# Shaping a minibinder for a Bacteroidales pseudouridylate synthase

A phenylalanine sits in a loop of our target, pseudouridylate synthase from Bacteroidales, where two helices of a 93-residue minibinder meet it. Which side chains belong there and on the surrounding surface?

Target sequence: MIRPFDILELLPQRPPFVMVDRLIYYDPVVARSEFTIRPDNIFCTGDGRVEEAALVEIIAQTCAARMGYREKTEPSRDGMVKIGFIGMIRPLHILRAPRIGEMLTTTVEVKEDIFSTTLVETFVEASGETIATCSMKIFLTDRVPTTA

Starting binder: GMEIEKSGDEIRVRLDLPPYDVVIVRKGNELKLRIRKGDEKVDPEEVTEAVVRAFREVGKAVKQGSDEILEALIFLGSLPNLPIEELVEMANN

Folding the sequences together gives this model.
Amino acid sequence: MIRPFDILELLPQRPPFVMVDRLIYYDPVVARSEFTIRPDNIFCTGDGRVEEAALVEIIAQTCAARMGYREKTEPSRDGMVKIGFIGMIRPLHILRAPRIGEMLTTTVEVKEDIFSTTLVETFVEASGETIATCSMKIFLTDRVPTTA
Amino acid sequence: GMEIEKSGDEIRVRLDLPPYDVVIVRKGNELKLRIRKGDEKVDPEEVTEAVVRAFREVGKAVKQGSDEILEALIFLGSLPNLPIEELVEMANN
């Protein structure tokens, strides 16, 4: 069981760009999120379909939420706030677009965490099936906190 | 349309989304955004609209699977990391 942070505490993104509803699982290697595609989502087309790019953004934001959760539970002692920058998505396999109303579960697994680079493998599930997979490289960089 | 150019460590994405002309530039770890609406400045609602439409335009191309299109989508995903006030200031300068 994980601490129930509001997703906006874990993500830098704000509406209408938020593509994760909540983080439902976290350990040092695995994080899992939930997100329901609503009709007003930025990736919904006027004909009731959902662009496949939604899946890439959902995966990216699940990675961001994982880092936000880690920062909340294991903050850096050097006073520097770390931010993640996604630099590579390969391979990317999208089996189908999600549908409006579907609840998506996204799993991120850390495979390597060396220096300031994290390699993750990810998959998205909907309606009992995997609909997308990819690998991502995440580069961590320091960002000086804004003075209050 | 959409144009993507790479030069050294810089990637430039230009999107013609009337009434907006949107330019997103990544150089190293820096992101810059410019939105032109003729000679007019854009307000927070217009910035949000332009960015949403940029996501949709790039999203239509994701099936092509090129590295440039995926990089453009990653760029766009980084823009919402900034407060709307900062995006508006960036877009107008």

Nothing here is measured in a laboratory: the structures are predicted, and each outcome is computed from the modelled interface. Substitutions are always in the binder, and their contact partners are in the target.

## 1. Asn81Gln

What does one extra methylene do in helix 2, with Asn81Gln? Predicted binding is greatly improved. Glutamine keeps asparagine's partners, target Pro12 and Gln13, but also touches Ile83 and hydrogen-bonds to the Gly84 backbone, probably thanks to its longer reach. We carry it forward.

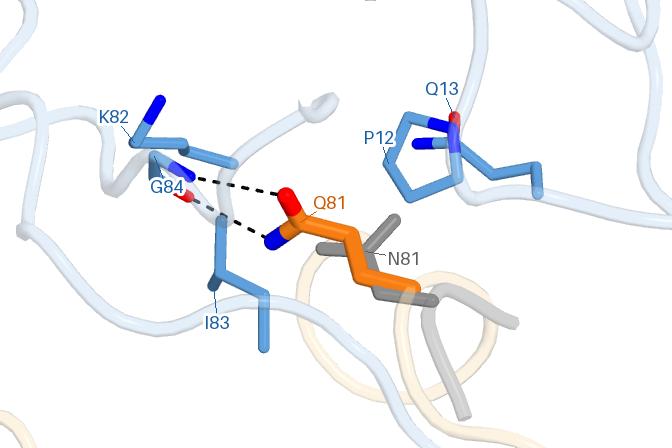
Asn81Gln, old side chain gray and new orange, with target Pro12, Gln13, Ile83 and Gly84 in blue. The close-ups each come from a single predicted structure, whose polar contacts are dashed; the text counts only contacts that most of the models share.

## 2. Asn29Leu/Phe55Met/Lys63Arg/Pro80Lys

How does Asn29Leu/Phe55Met/Lys63Arg/Pro80Lys fare? It is strongly disfavored by the calculation. Arg63 and Lys80 form salt bridges with target Glu52 and Glu57, but the binder shifts and position 55 loses target Phe17 and Ile42. The charge pairs apparently cannot offset the disturbed fit.

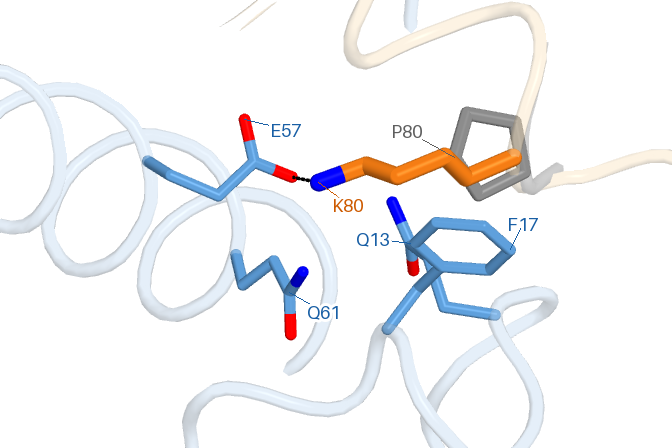
Pro80Lys with target Gln13, Phe17 and Glu57.

## 3. Asn29Leu/Phe55Met

And Asn29Leu/Phe55Met alone? This pair outperforms the best design so far in silico and is kept. Loop residue 29 still meets target Phe85, and Met55 in helix 1 inherits phenylalanine's hydrophobic patch of target Phe17, Ile42 and Phe43. These contacts do not explain the gain, but the comparison traces the previous setback to Arg63, Lys80 or both.

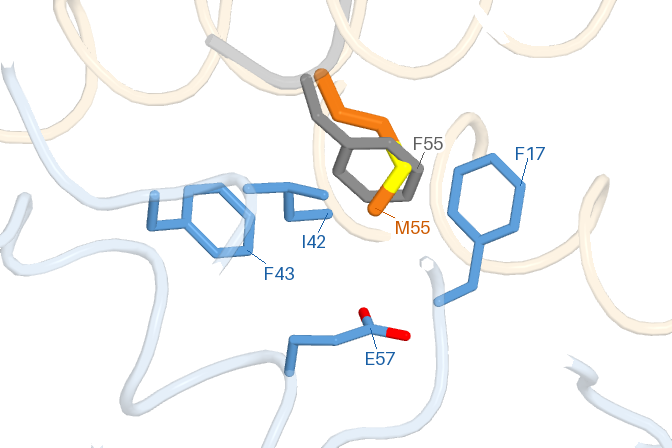
Phe55Met with target Phe17, Ile42 and Phe43.

## 4. Arg26Val/Ile74Trp

What would you expect from Arg26Val/Ile74Trp? The variant is predicted to bind more weakly. Strand position 26 loses its marginal contacts. Trp74 adds target Val56, Ala60 and Met136 to isoleucine's partners, but binder Leu70 and Leu73 lose contacts, suggesting that the ring crowds its neighbours.

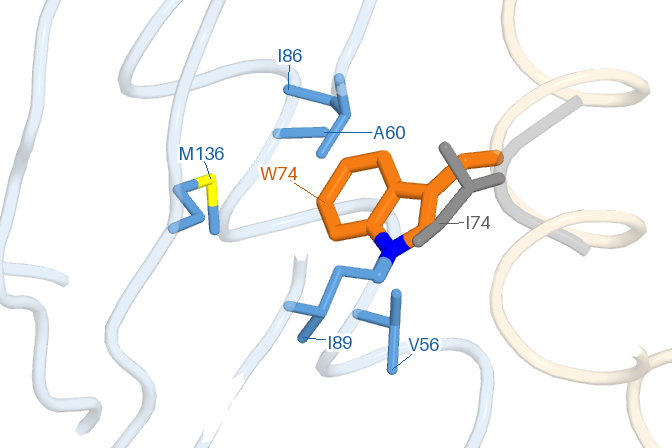
Ile74Trp with target Val56, Ala60, Ile86, Ile89 and Met136.

## 5. Leu31Trp/Asp67Trp

Where does Leu31Trp/Asp67Trp take us? Predicted binding is sharply reduced. Strand position 31 leaves target Phe85, while position 67 trades its salt bridge with target Arg90 for packing against Met88, Ile89 and Arg90. Either change could be responsible.

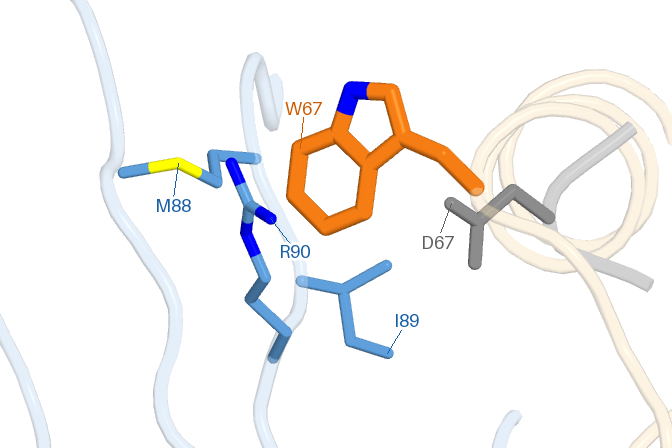
Asp67Trp with target Met88, Ile89 and Arg90.

## 6. Val52Thr/Ala61Leu/Lys63Ala/Ser78Asn

What about Val52Thr/Ala61Leu/Lys63Ala/Ser78Asn? It is inferior by the score. The more polar Thr52 loses target Phe17, and Ala63 only grazes target Glu52. Position 61 stays off the interface and position 78 keeps target Phe85, so thinner packing along helix 1 is a plausible cause.

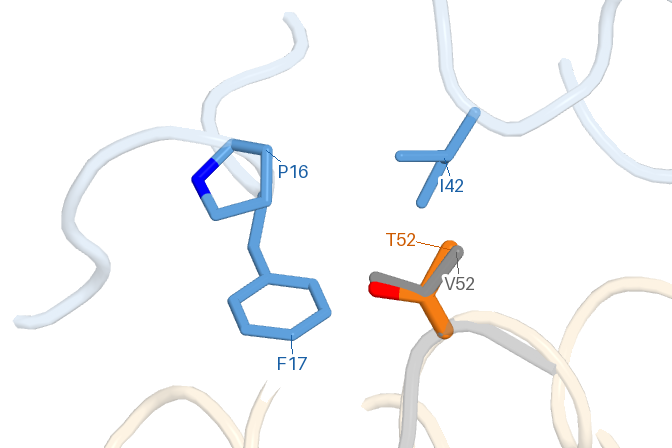
Val52Thr with target Pro16, Phe17 and Ile42.

## 7. Pro80Met/Pro83Tyr

What happens when Pro80Met/Pro83Tyr replaces two prolines? The design underperforms badly in silico. Met80 retains target Phe17, but loop residue Tyr83 loses target Pro145. Proline restricts the backbone, so lost rigidity may also matter.

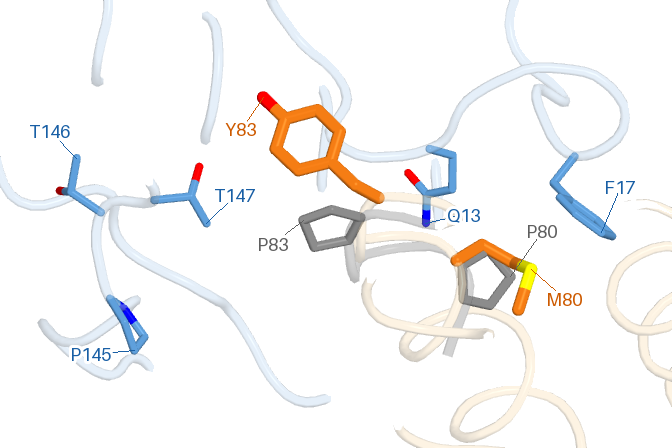
Pro80Met/Pro83Tyr with target Gln13, Phe17 and Pro145.

## 8. Met55Ile

Does the choice of hydrophobic side chain matter in Met55Ile? It does: predicted binding is reduced. Isoleucine holds target Phe43 but gives up Phe17 and Ile42. Shorter and branched near the backbone, it seems unable to span the patch.

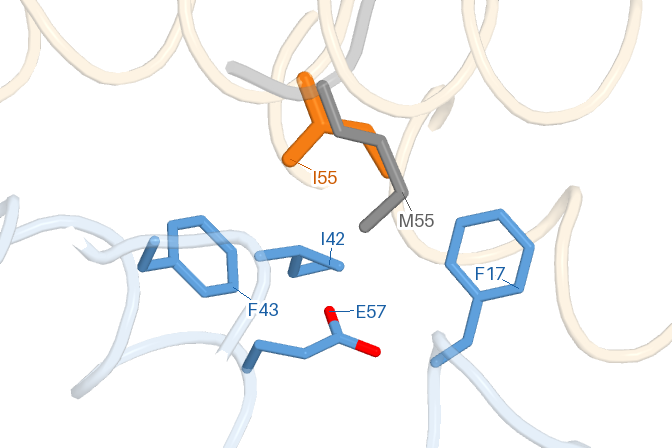
Met55Ile with target Phe17, Ile42 and Phe43.

## 9. Gly77His

What if Gly77His adds a side chain to helix 2? The calculation disfavors it. Where glycine hardly reaches the target, histidine hydrogen-bonds to Glu57 and touches Ile86. Binder Leu70 and Leu73 lose contacts, however, so the rigid, polar ring may fit awkwardly.

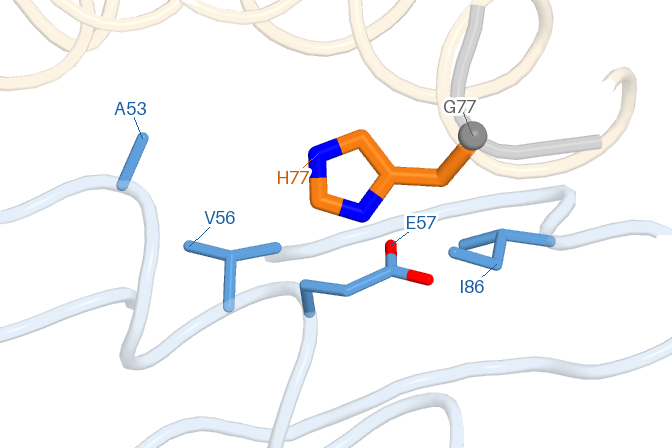
Gly77His with target Val56, Glu57 and Ile86.

## 10. Met55Ile/Pro80Trp/Gln81Asn/Pro83Thr

How would you rank Met55Ile/Pro80Trp/Gln81Asn/Pro83Thr? It is far inferior by the score. Trp80 gains target Gln13, but the binder moves. Ile55 loses target Phe17 and Ile42, Asn81 lacks the bond to target Gly84, and Thr83 leaves target Pro145.

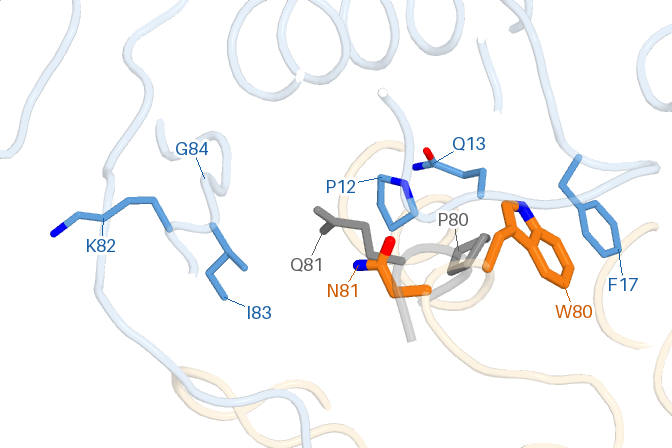
Pro80Trp/Gln81Asn with target Pro12, Gln13, Phe17 and Gly84.

## 11. Met55Arg/Pro83His

What follows from Met55Arg/Pro83His? Much weaker binding is predicted. Arg55 abandons the hydrophobic patch for a salt bridge with target Glu57, and His83 loses target Pro145. A charge pair again looks like poor compensation for nonpolar packing.

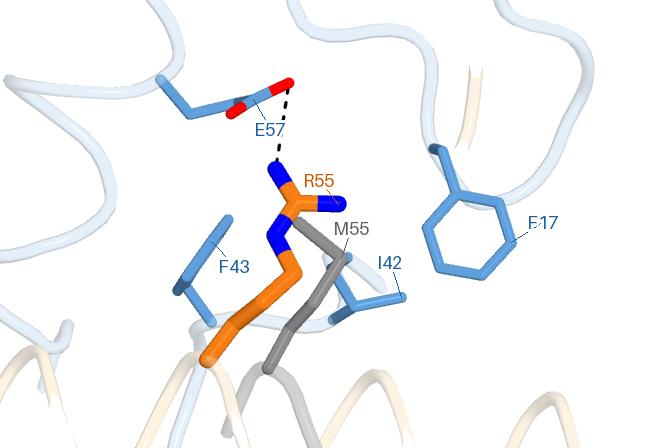
Met55Arg with target Phe17, Ile42, Phe43 and Glu57.

## 12. Thr48Gln/Met55Tyr/Pro80Leu/Gln81Asn

Which way does Thr48Gln/Met55Tyr/Pro80Leu/Gln81Asn go? It is heavily disfavored by the calculation. Tyr55 and Leu80 reach target Glu57, but in the repositioned binder, residues 48, 51 and 55 all lose target Phe17. Asn81 hydrogen-bonds to target Gln13 instead of Gly84.

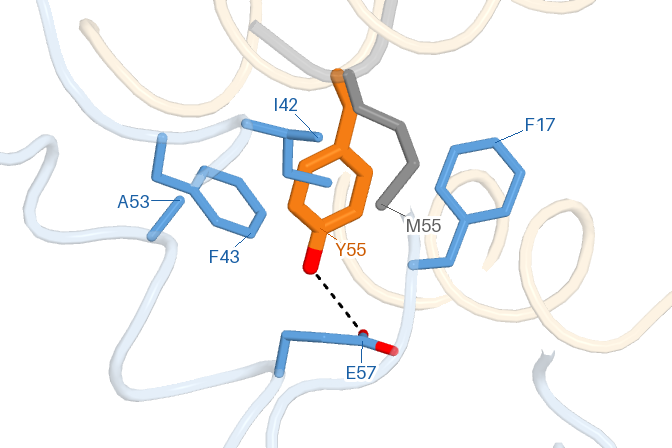
Met55Tyr with target Phe17, Phe43 and Glu57.

## 13. Asp67Glu/Phe75Ala/Gly77Met/Ser78Asn

What do you make of Asp67Glu/Phe75Ala/Gly77Met/Ser78Asn, all in helix 2? It is predicted to bind more tightly and becomes the best design so far. Met77 lies against target Val56, Glu57 and Ile86, perhaps adapting where histidine cannot, and Asn78 adds a hydrogen bond to the target's Ile86 backbone. Glu67 loses the salt bridge to target Arg90, while position 75 remains out of contact.

No single substitution can take the credit. Notice also that binder Leu70 and Leu73 lose contacts here too, so such losses alone do not decide an outcome.

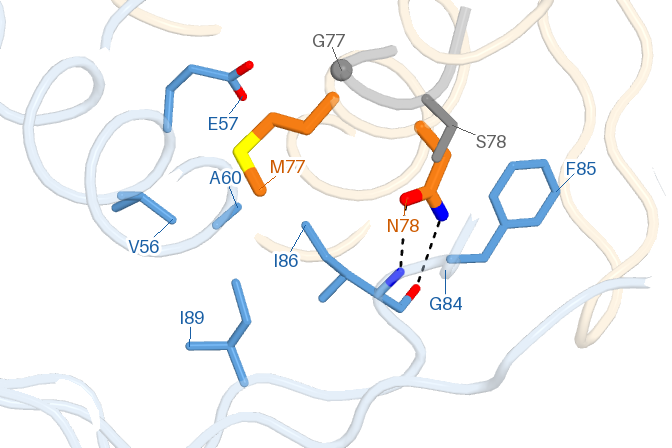
Gly77Met/Ser78Asn with target Val56, Glu57, Phe85 and Ile86.

## 14. Pro83Gln

What does Pro83Gln do by itself? Predicted binding is essentially unchanged, and proline stays. Glutamine keeps target Pro145 while releasing Val144 and Thr146, which suggests that the latter contacts contribute little.

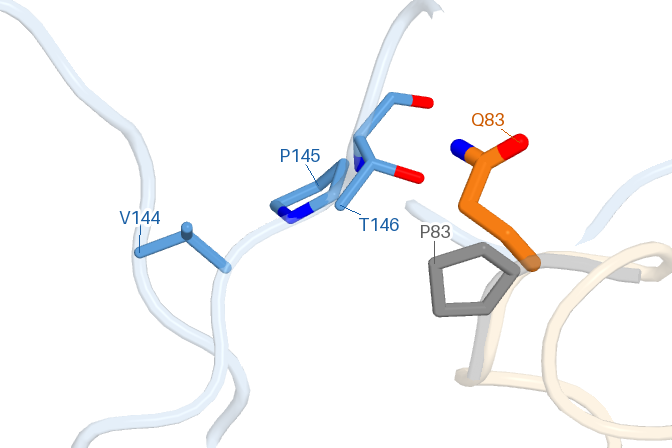
Pro83Gln with target Val144, Pro145 and Thr146.

## 15. Thr48Ile/Val51Tyr/Val52Tyr/Gly59Lys

How does helix 1 respond to Thr48Ile/Val51Tyr/Val52Tyr/Gly59Lys? The variant underperforms by a wide margin in silico. Tyr51 keeps target Phe17 and Lys59 meets target Ala53, but binder residues 48, 52 and 55 all lose Phe17. The added bulk probably spoils the close fit around that ring.

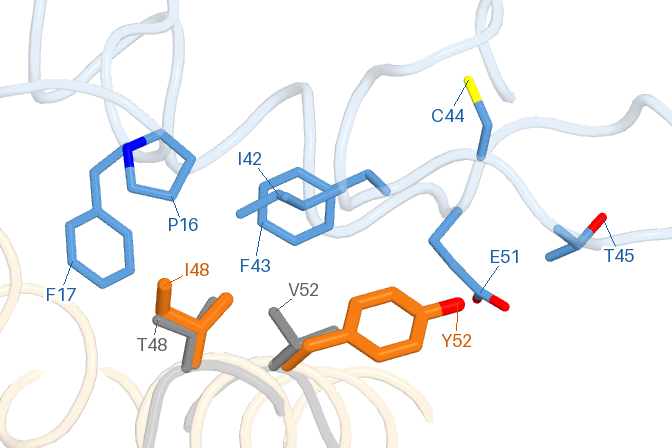
Val52Tyr/Thr48Ile, the old binder overlaid on the new pose, with target Pro16, Phe17, Ile42 and Phe43.

## 16. Arg26Thr/Leu29His/Pro80Tyr/Leu82Arg

What comes of Arg26Thr/Leu29His/Pro80Tyr/Leu82Arg? Predicted binding is greatly reduced. His29 adds target Phe85, and Tyr80 adds target Ile42 and Glu57. However, Thr26 has no stable partner, Arg82 loses target Phe85 and Arg143, and binder Thr48 and Met55 leave target Phe17, possibly displaced by the tyrosine.

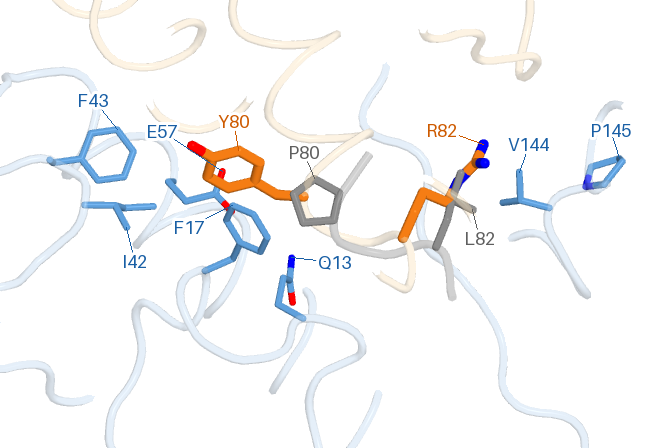
Pro80Tyr/Leu82Arg with target Phe17, Ile42, Glu57 and Pro145.

## What does this target want?

The best design overall comes from step 13 and is far superior to the start by the score. It carries Asn29Leu/Phe55Met/Asp67Glu/Phe75Ala/Gly77Met/Ser78Asn/Asn81Gln, and its interface is predicted with confidence.

Final binder: GMEIEKSGDEIRVRLDLPPYDVVIVRKGLELKLRIRKGDEKVDPEEVTEAVVRAMREVGKAVKQGSEEILEALIALMNLPQLPIEELVEMANN

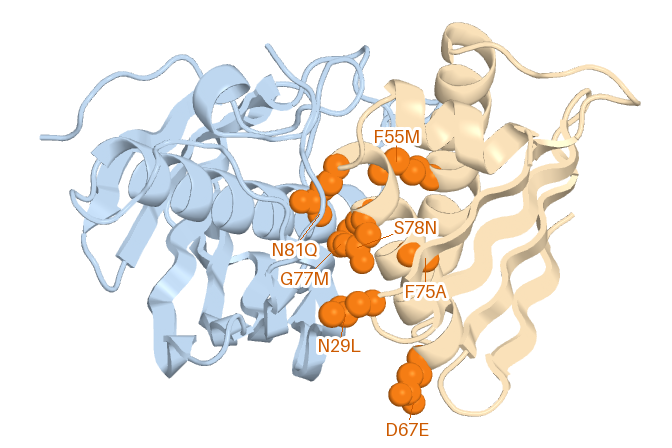
The final complex, target pale blue and binder pale orange, with side chains that differ from the start as orange spheres.

The predictions favor close, largely nonpolar cover over target Phe17, Ile42 and Phe43, supplied by compact binder residues at 48, 51 and 52 and a long, flexible methionine at 55. Along helix 2, Leu70, Leu73, Ile74 and Met77 cover the surface around target Val56, Ile86 and Ile89, while binder Leu31 and Leu82 meet target Phe85.

The favored polar substitutions reach the target's backbone. Gln81 has the clearest support, whereas Asn78 is favored only as part of a group. Binder position 83 tolerates glutamine.

The calculations argue against crowding target Phe17, placing histidine at 77, or exchanging Met55's packing for a polar bond to target Glu57. Variants that replace Pro80 or put tryptophan at 31, 67 or 74 are also disfavored, though always alongside other substitutions. Above all, the predictions favor new contacts that leave the hydrophobic fit around target Phe17 intact.